User: The target is bacterial cyclic pyranopterin monophosphate synthase: MSKLSHFDQDGQAHMVSVSDKADSHRKAIAGGTIHMLPDTLALIQQGNSKKGDVLGVARIAAIQAAKRCADLIPLCHPIALSHVSVDFAMDTKLNCIHCSVTVECTGKTGVEMEALTATSVALLTIYDMCKAVDRGMTISDIGLQEKLGGKSGHWKAKK

The starting design is an 82-residue minibinder: MPSYFDALADLISKSEGGSEEARRAAVERLRRLGEKLEALSRDDDPEVREEANALSDKIFRYAEVLARVPSVEEFAEYVRRN

How does it sit?

Reply: Its first three helices lie against a mostly helical patch. Binder residues Tyr4, Leu40, Val48 and Leu55 cover a surface that includes the target's Val54, Val57, Ile60, Ile63 and Met129. Around them, the binder's Arg29, Asp43, Glu51 and Lys58 form salt bridges with the target's Asp128, Lys67, Arg59 and Asp53, respectively. All structures and binding effects here come from computation rather than measurement.

User: The first candidate makes the substitution F5Y in helix 1, where Phe5 grazes the target's Asp53. What happens?

Reply: It is predicted to strengthen binding. Tyr5 lies against the target's Lys51 and Gly52, and its hydroxyl probably suits this polar edge better than a bare ring. This candidate becomes the template, the best design so far, on which further substitutions are made.

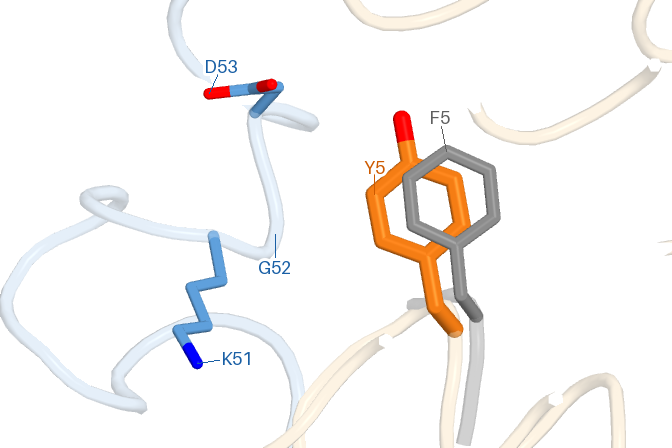
F5Y beside the target's Lys51, Gly52 and Asp53, with the old side chain gray, the new one orange and target residues blue. Throughout, dashed lines are the polar contacts of just the one model drawn; the text follows the consensus of the predictions, so the two can differ.

User: What about Y4I, Y5T and V79W? Tyr4 rests on the target's Leu43, Val54 and Met129, Tyr5 on Lys51 and Gly52, and Val79 in helix 4 hydrogen-bonds to Lys51 through backbone.

Reply: A large predicted loss, with no reliable docking arrangement. Removing both rings may strip away too much packing, though the bulky tryptophan could contribute. The template stays.

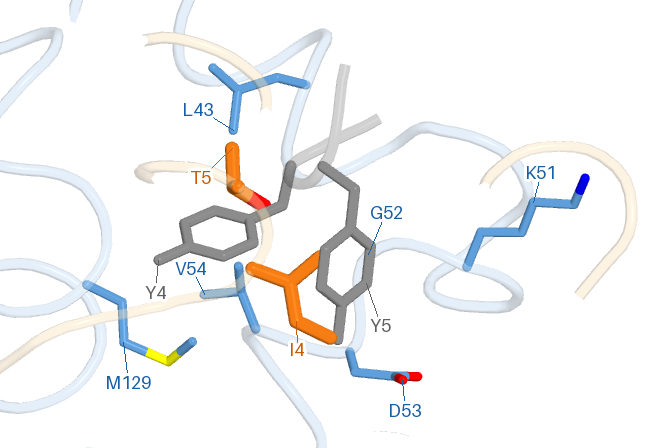
Y4I and Y5T, overlaid on the template's pose, near the target's Leu43, Lys51, Val54 and Met129.

User: Next come L11A, R29Y and D57S. Leu11 touches the target's Ala132 and Val133, Arg29 in helix 2 hydrogen-bonds to the backbone of Asp128, and Asp57 has no lasting contact.

Reply: Predicted binding is essentially unchanged, so none is kept. Ala11 skims the target's Val133, Tyr29 hydrogen-bonds to Asp128, and Ser57 stays clear. Tyrosine may stand in for arginine as a hydrogen-bond donor.

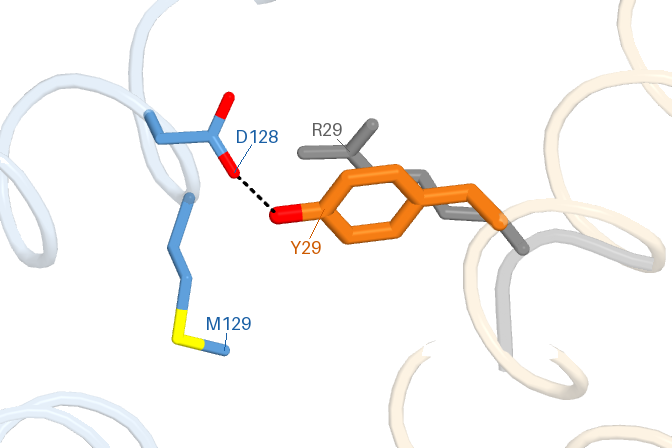
R29Y beside the target's Asp128 and Met129.

User: And A52Q alone? Ala52, in helix 3, just brushes the target's Ile60.

Reply: This candidate is predicted to bind far more weakly and is dropped. No dependable pose emerges, but a likely explanation is that glutamine is too long for the space beside the target's Ile60.

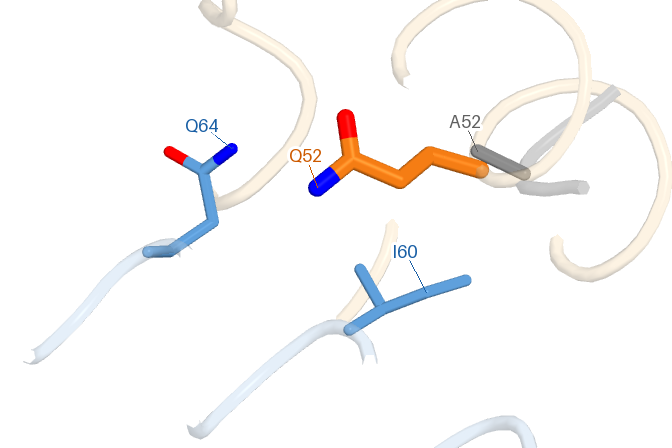
A52Q near the target's Ile60 and Gln64.

User: Suppose it is A52S, with D43S and R80M. Ala52 borders the target's Ile60, loop residue Asp43 bonds with Gln64 and Lys67, and Arg80 has a backbone hydrogen bond with Lys51.

Reply: Predicted binding falls sharply, the placement becomes uncertain, and the template stands. Serine cannot replace the salt bridge to the target's Lys67, a plausible cost, although no substitution is isolated here.

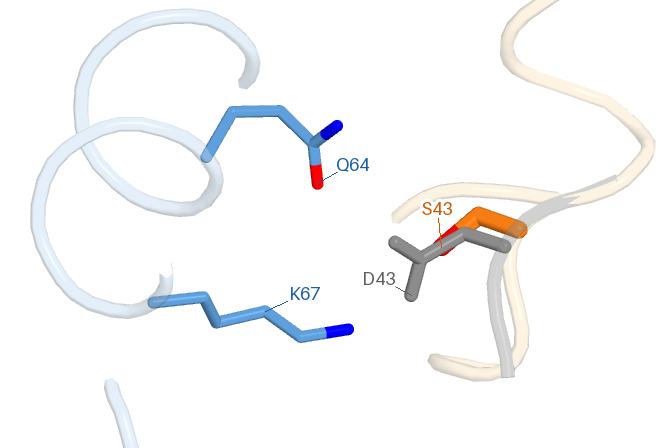
D43S beside the target's Gln64 and Lys67.

User: How do S3T, L11M and L33Q fare? Ser3, just before helix 1, meets the target's Gln46, Leu11 covers Ala132 and Val133, and Leu33 in helix 2 lightly touches Val57 and Met129.

Reply: They are predicted to weaken binding greatly and are discarded. Thr3 only skims the target, while Met11 and Gln33 hold no steady contact. Despite new packing by the binder's Pro2 and Glu51, Tyr4 leaves the target's Val54 and Arg29 loses its hydrogen bond, suggesting that the first two helices sit less snugly.

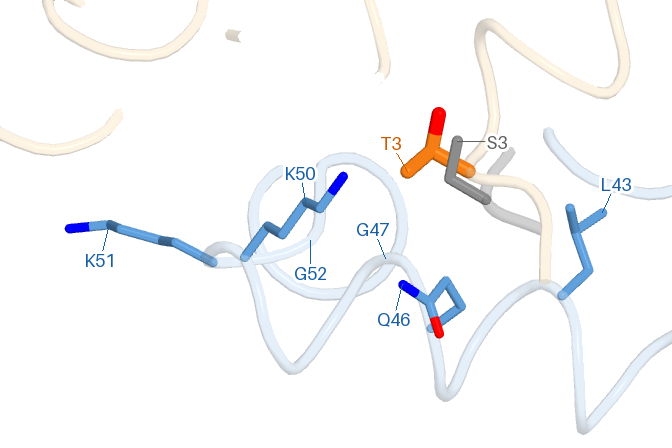
S3T near the target's Leu43, Gln46 and Gly47.

User: Now M1F, Y5Q and L55H. Met1 lies on the target's Gln46, Tyr5 on Lys51 and Gly52, and Leu55 in helix 3 on Asp53, Gly56 and Val57.

Reply: The predicted loss is large, with no convincing pose, so the template holds. Polar histidine may fit poorly against the target's Gly56 and Val57, but losing the Tyr5 ring could matter too.

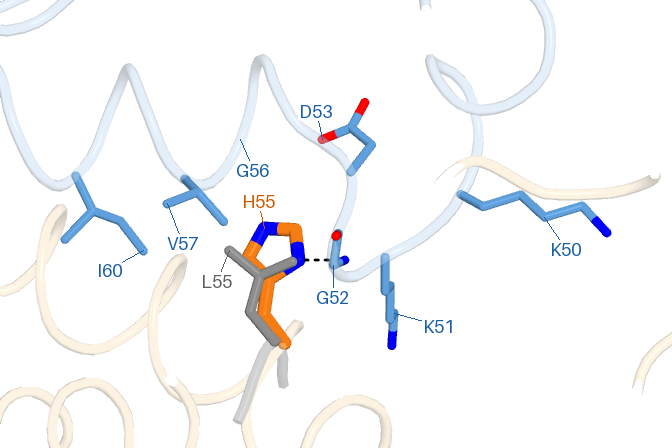
L55H near the target's Asp53, Gly56 and Val57.

User: What of A7E, R29Y and K58Q? Ala7 grazes the target's Leu43 and Val133, and Arg29 bonds to Asp128's backbone. Lys58 pairs with Asp53 and bonds to the backbone of Lys50 and Lys51.

Reply: Much weaker binding is predicted, without a settled pose, and nothing carries forward. R29Y is tolerated in an earlier combination, so suspicion falls on placing a charge beside hydrophobic residues at position 7, or removing one at 58.

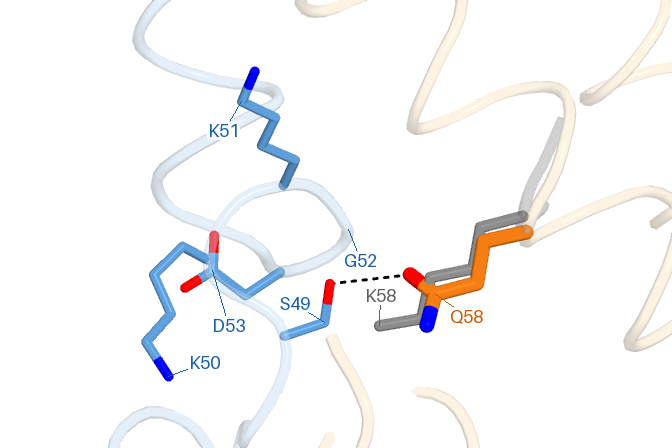
K58Q near the target's Lys50, Lys51 and Asp53.

User: Then M1L with K58R? Met1 touches the target's Gln46, and Lys58 has that Asp53 salt bridge and those backbone bonds.

Reply: The prediction is about level, leaving the template in place. Leu1 still touches the target's Gln46, and Arg58 keeps the salt bridge without the backbone bonds. The positive charge may be what counts most.

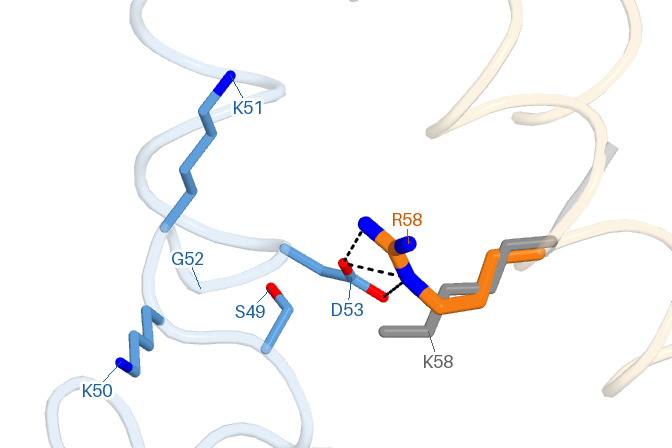
K58R near the target's Lys50, Lys51 and Asp53.

User: Another candidate combines K58R with S13E and E51L. Lys58 pairs with the target's Asp53, Ser13 has no regular contact, and Glu51 in helix 3 pairs with Arg59 while touching Ile60.

Reply: It is predicted to bind more tightly and becomes the template. Leu51 packs against the target's Arg59 and Ile60, Arg58 pairs with Asp53, and Glu13 stays clear. Hydrophobic packing at 51 may outweigh an exposed salt bridge, though that substitution is not isolated.

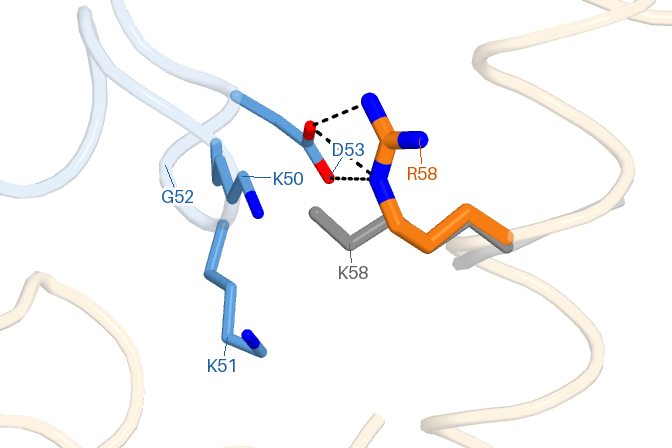
K58R beside the target's Gly52 and Asp53.

User: What about Y4W and V48W? Tyr4 contacts the target's Val54 and Met129 and hydrogen-bonds to Met129's backbone. Val48, in helix 3, rests on Ile63.

Reply: Together they bring a steep predicted loss and no trustworthy pose, so neither stays. Either tryptophan may be too bulky, and position 4 also gives up its hydroxyl.

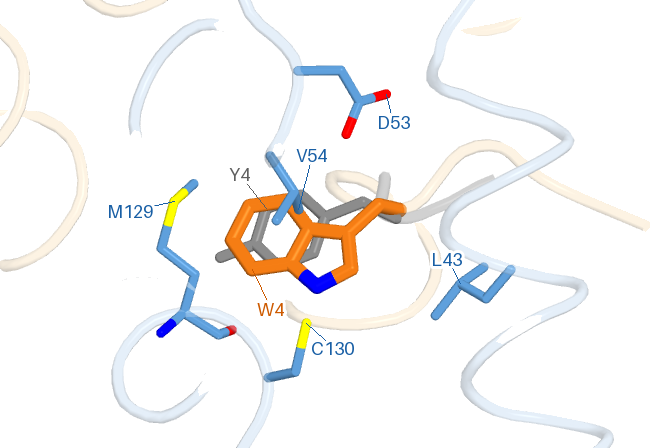
Y4W near the target's Leu43, Val54 and Met129.

User: And S3N with L33F? Ser3 sits against the target's Gln46, and Leu33 against Val57.

Reply: The pair is predicted to weaken binding substantially and is set aside. Asn3 brushes the target's Leu43 and Gly47, and Phe33 reaches Val57 and Met129. However, the binder's Leu37 and Leu55 come off the target's Ile60, and Arg29 loses its hydrogen bond. The ring may prop the helices away.

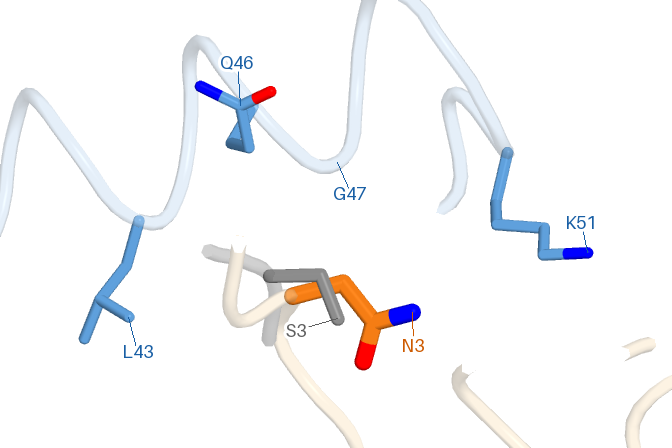
S3N near the target's Leu43, Gln46 and Gly47.

User: Next are A7G and A52S. Ala7 rests on the target's Leu43, and Ala52 grazes Ile60.

Reply: A predicted gain, and the new template. Gly7 and Ser52 touch the target only lightly, but Tyr4 gains a backbone-to-backbone hydrogen bond with the target's Leu43. Leu51 reaches Gly56, while Leu55 leaves Ile60. Glycine may let helix 1 settle closer, and A52S alone seems unlikely to explain the earlier predicted loss.

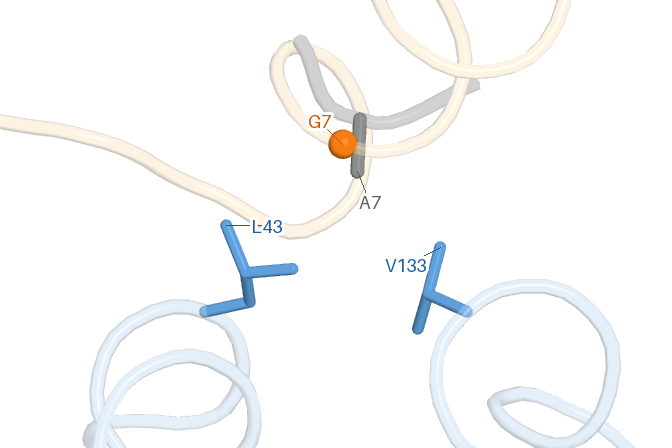
A7G beside the target's Leu43 and Val133.

User: What does R29F do by itself? In this template, Arg29 only brushes the target's Asp128 and Met129.

Reply: It is predicted to weaken binding, so arginine stays. Phe29 finds no steady contact, although Tyr4 picks up the target's Cys130. Unlike arginine or tyrosine, phenylalanine has no side-chain donor for the target's Asp128, which may explain the difference.

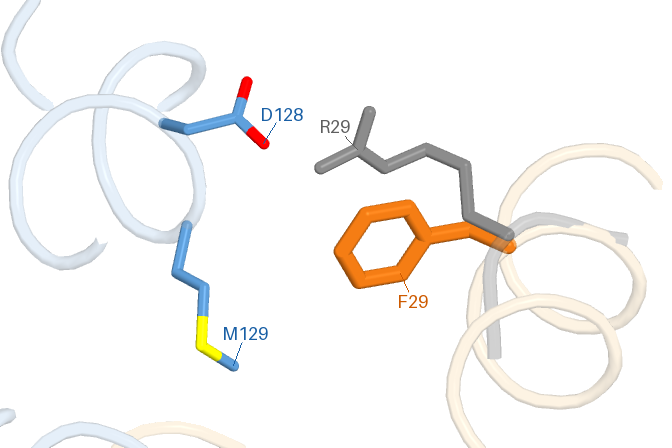
R29F near the target's Asp128 and Met129.

User: How about M1Q, L11A and E16P? Met1 skims the target's Lys51, Leu11 lies on Ala132, and Glu16, in a loop, has no stable contact.

Reply: This candidate is predicted to bind more tightly and takes over as template. Ala11 still meets the target's Ala132 and Tyr4 adds Cys130, while Gln1 and Pro16 make no lasting contact. Proline might stiffen the loop, but the contacts do not clearly explain the result.

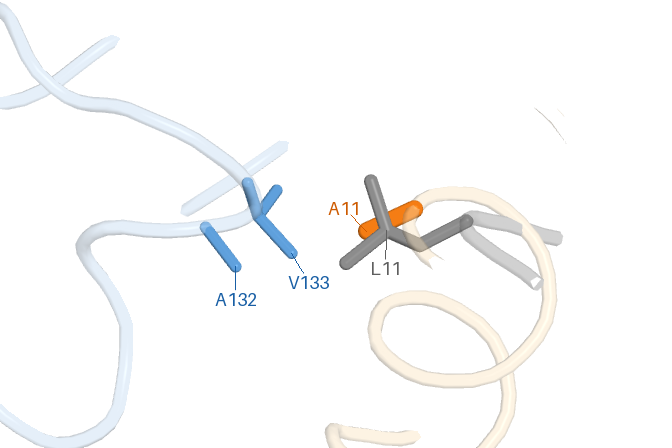
L11A beside the target's Ala132 and Val133.

User: Now A11G, L51V and R58Q. Ala11 touches the target's Ala132, Leu51 spans Gly56, Arg59 and Ile60, and Arg58 pairs with Asp53.

Reply: The result is a large predicted loss, and the template is retained. Gly11 loses contact, Val51 no longer reaches the target's Arg59, and Gln58 offers Asp53 a hydrogen bond without a charge. The binder's Tyr4 and Leu37 also lose some packing. Several small costs may add up.

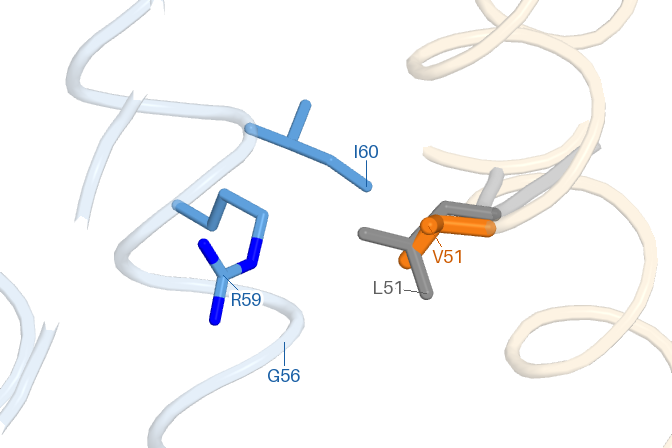
L51V near the target's Gly56, Arg59 and Ile60.

User: What about R29F, L37V and L51E? Arg29 now has a salt bridge and hydrogen bond with the target's Asp128, near the like-charged Lys131. Leu37 in helix 2 touches Ile60, and Leu51 covers Gly56, Arg59 and Ile60.

Reply: Binding is predicted to be far weaker, so these are left out. Phe29 lies on the target's Asp128 and Met129, Val37 shifts to Val57, and Glu51 regains the Arg59 salt bridge. That bridge apparently cannot offset the lost Asp128 bonds and rearranged leucine packing.

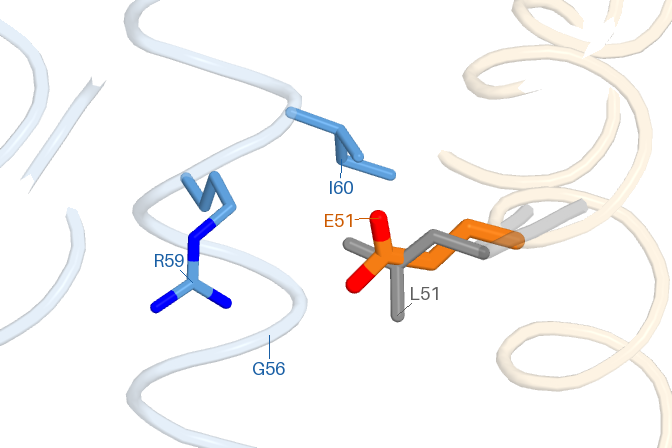
L51E near the target's Gly56, Arg59 and Ile60.

User: And S3E with L40S? Ser3 contacts the target's Gln46, and Leu40 in helix 2 leans on Gln64.

Reply: A predicted loss, so neither is adopted. Glu3 and Ser40 merely graze the target. The binder's Asp43 gains a hydrogen bond to the target's Gln64, but Leu51 slips off Arg59. Reduced packing probably contributes, though the two substitutions cannot be separated.

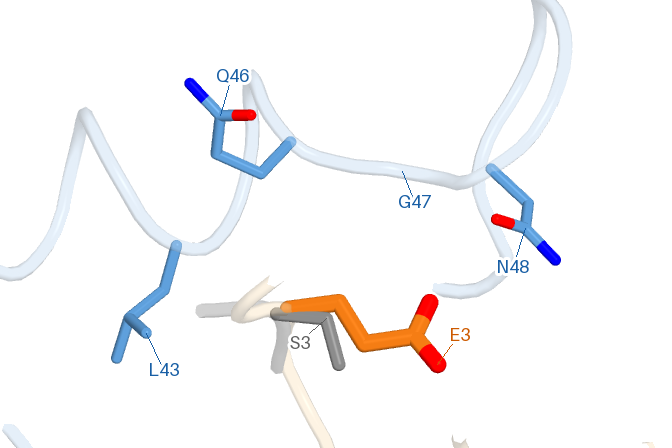
S3E near the target's Leu43, Gln46 and Gly47.

User: Which design comes out best overall?

Reply: The template carrying M1Q, F5Y, A7G, L11A, S13E, E16P, E51L, A52S and K58R. It has a confidently modelled interface and is predicted to bind far more tightly than the start.

Its sequence is: QPSYYDGLADAIEKSPGGSEEARRAAVERLRRLGEKLEALSRDDDPEVRELSNALSDRIFRYAEVLARVPSVEEFAEYVRRN

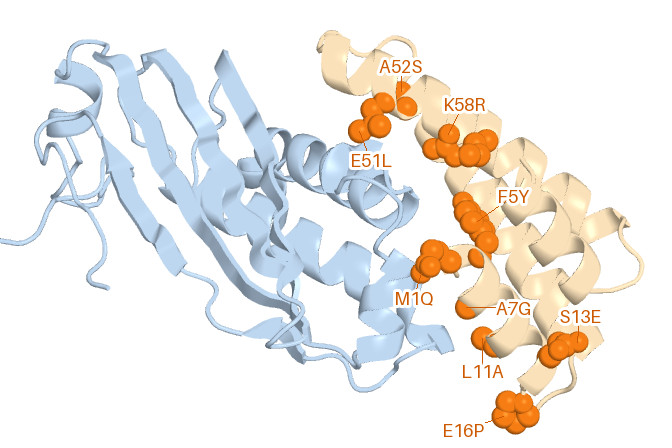
The final complex, with the target pale blue, the binder pale orange and side chains that differ from the start as orange spheres.

User: What does this target want from a binder?

Reply: The predictions favor Tyr4 against the target's Val54, Met129 and Cys130, and Tyr5, which ends up hydrogen-bonded to the target's Asp53. They favor leucines at binder positions 33, 37, 40, 51 and 55, plus Val48, along the target's helix from Gly56 to Gln64. Around that core, they favor Arg29 facing the target's Asp128, Asp43 facing Lys67, and arginine or lysine at 58 facing Asp53. Small residues suit binder positions 3, 7, 11 and 52.

Gln52 and Phe29 are each predicted to weaken binding on their own. Less certainly, because these changes come in groups, the predictions argue against tryptophan at 4 or 48, enlarging Ser3, replacing the core leucines, and removing the charge at 43 or 58.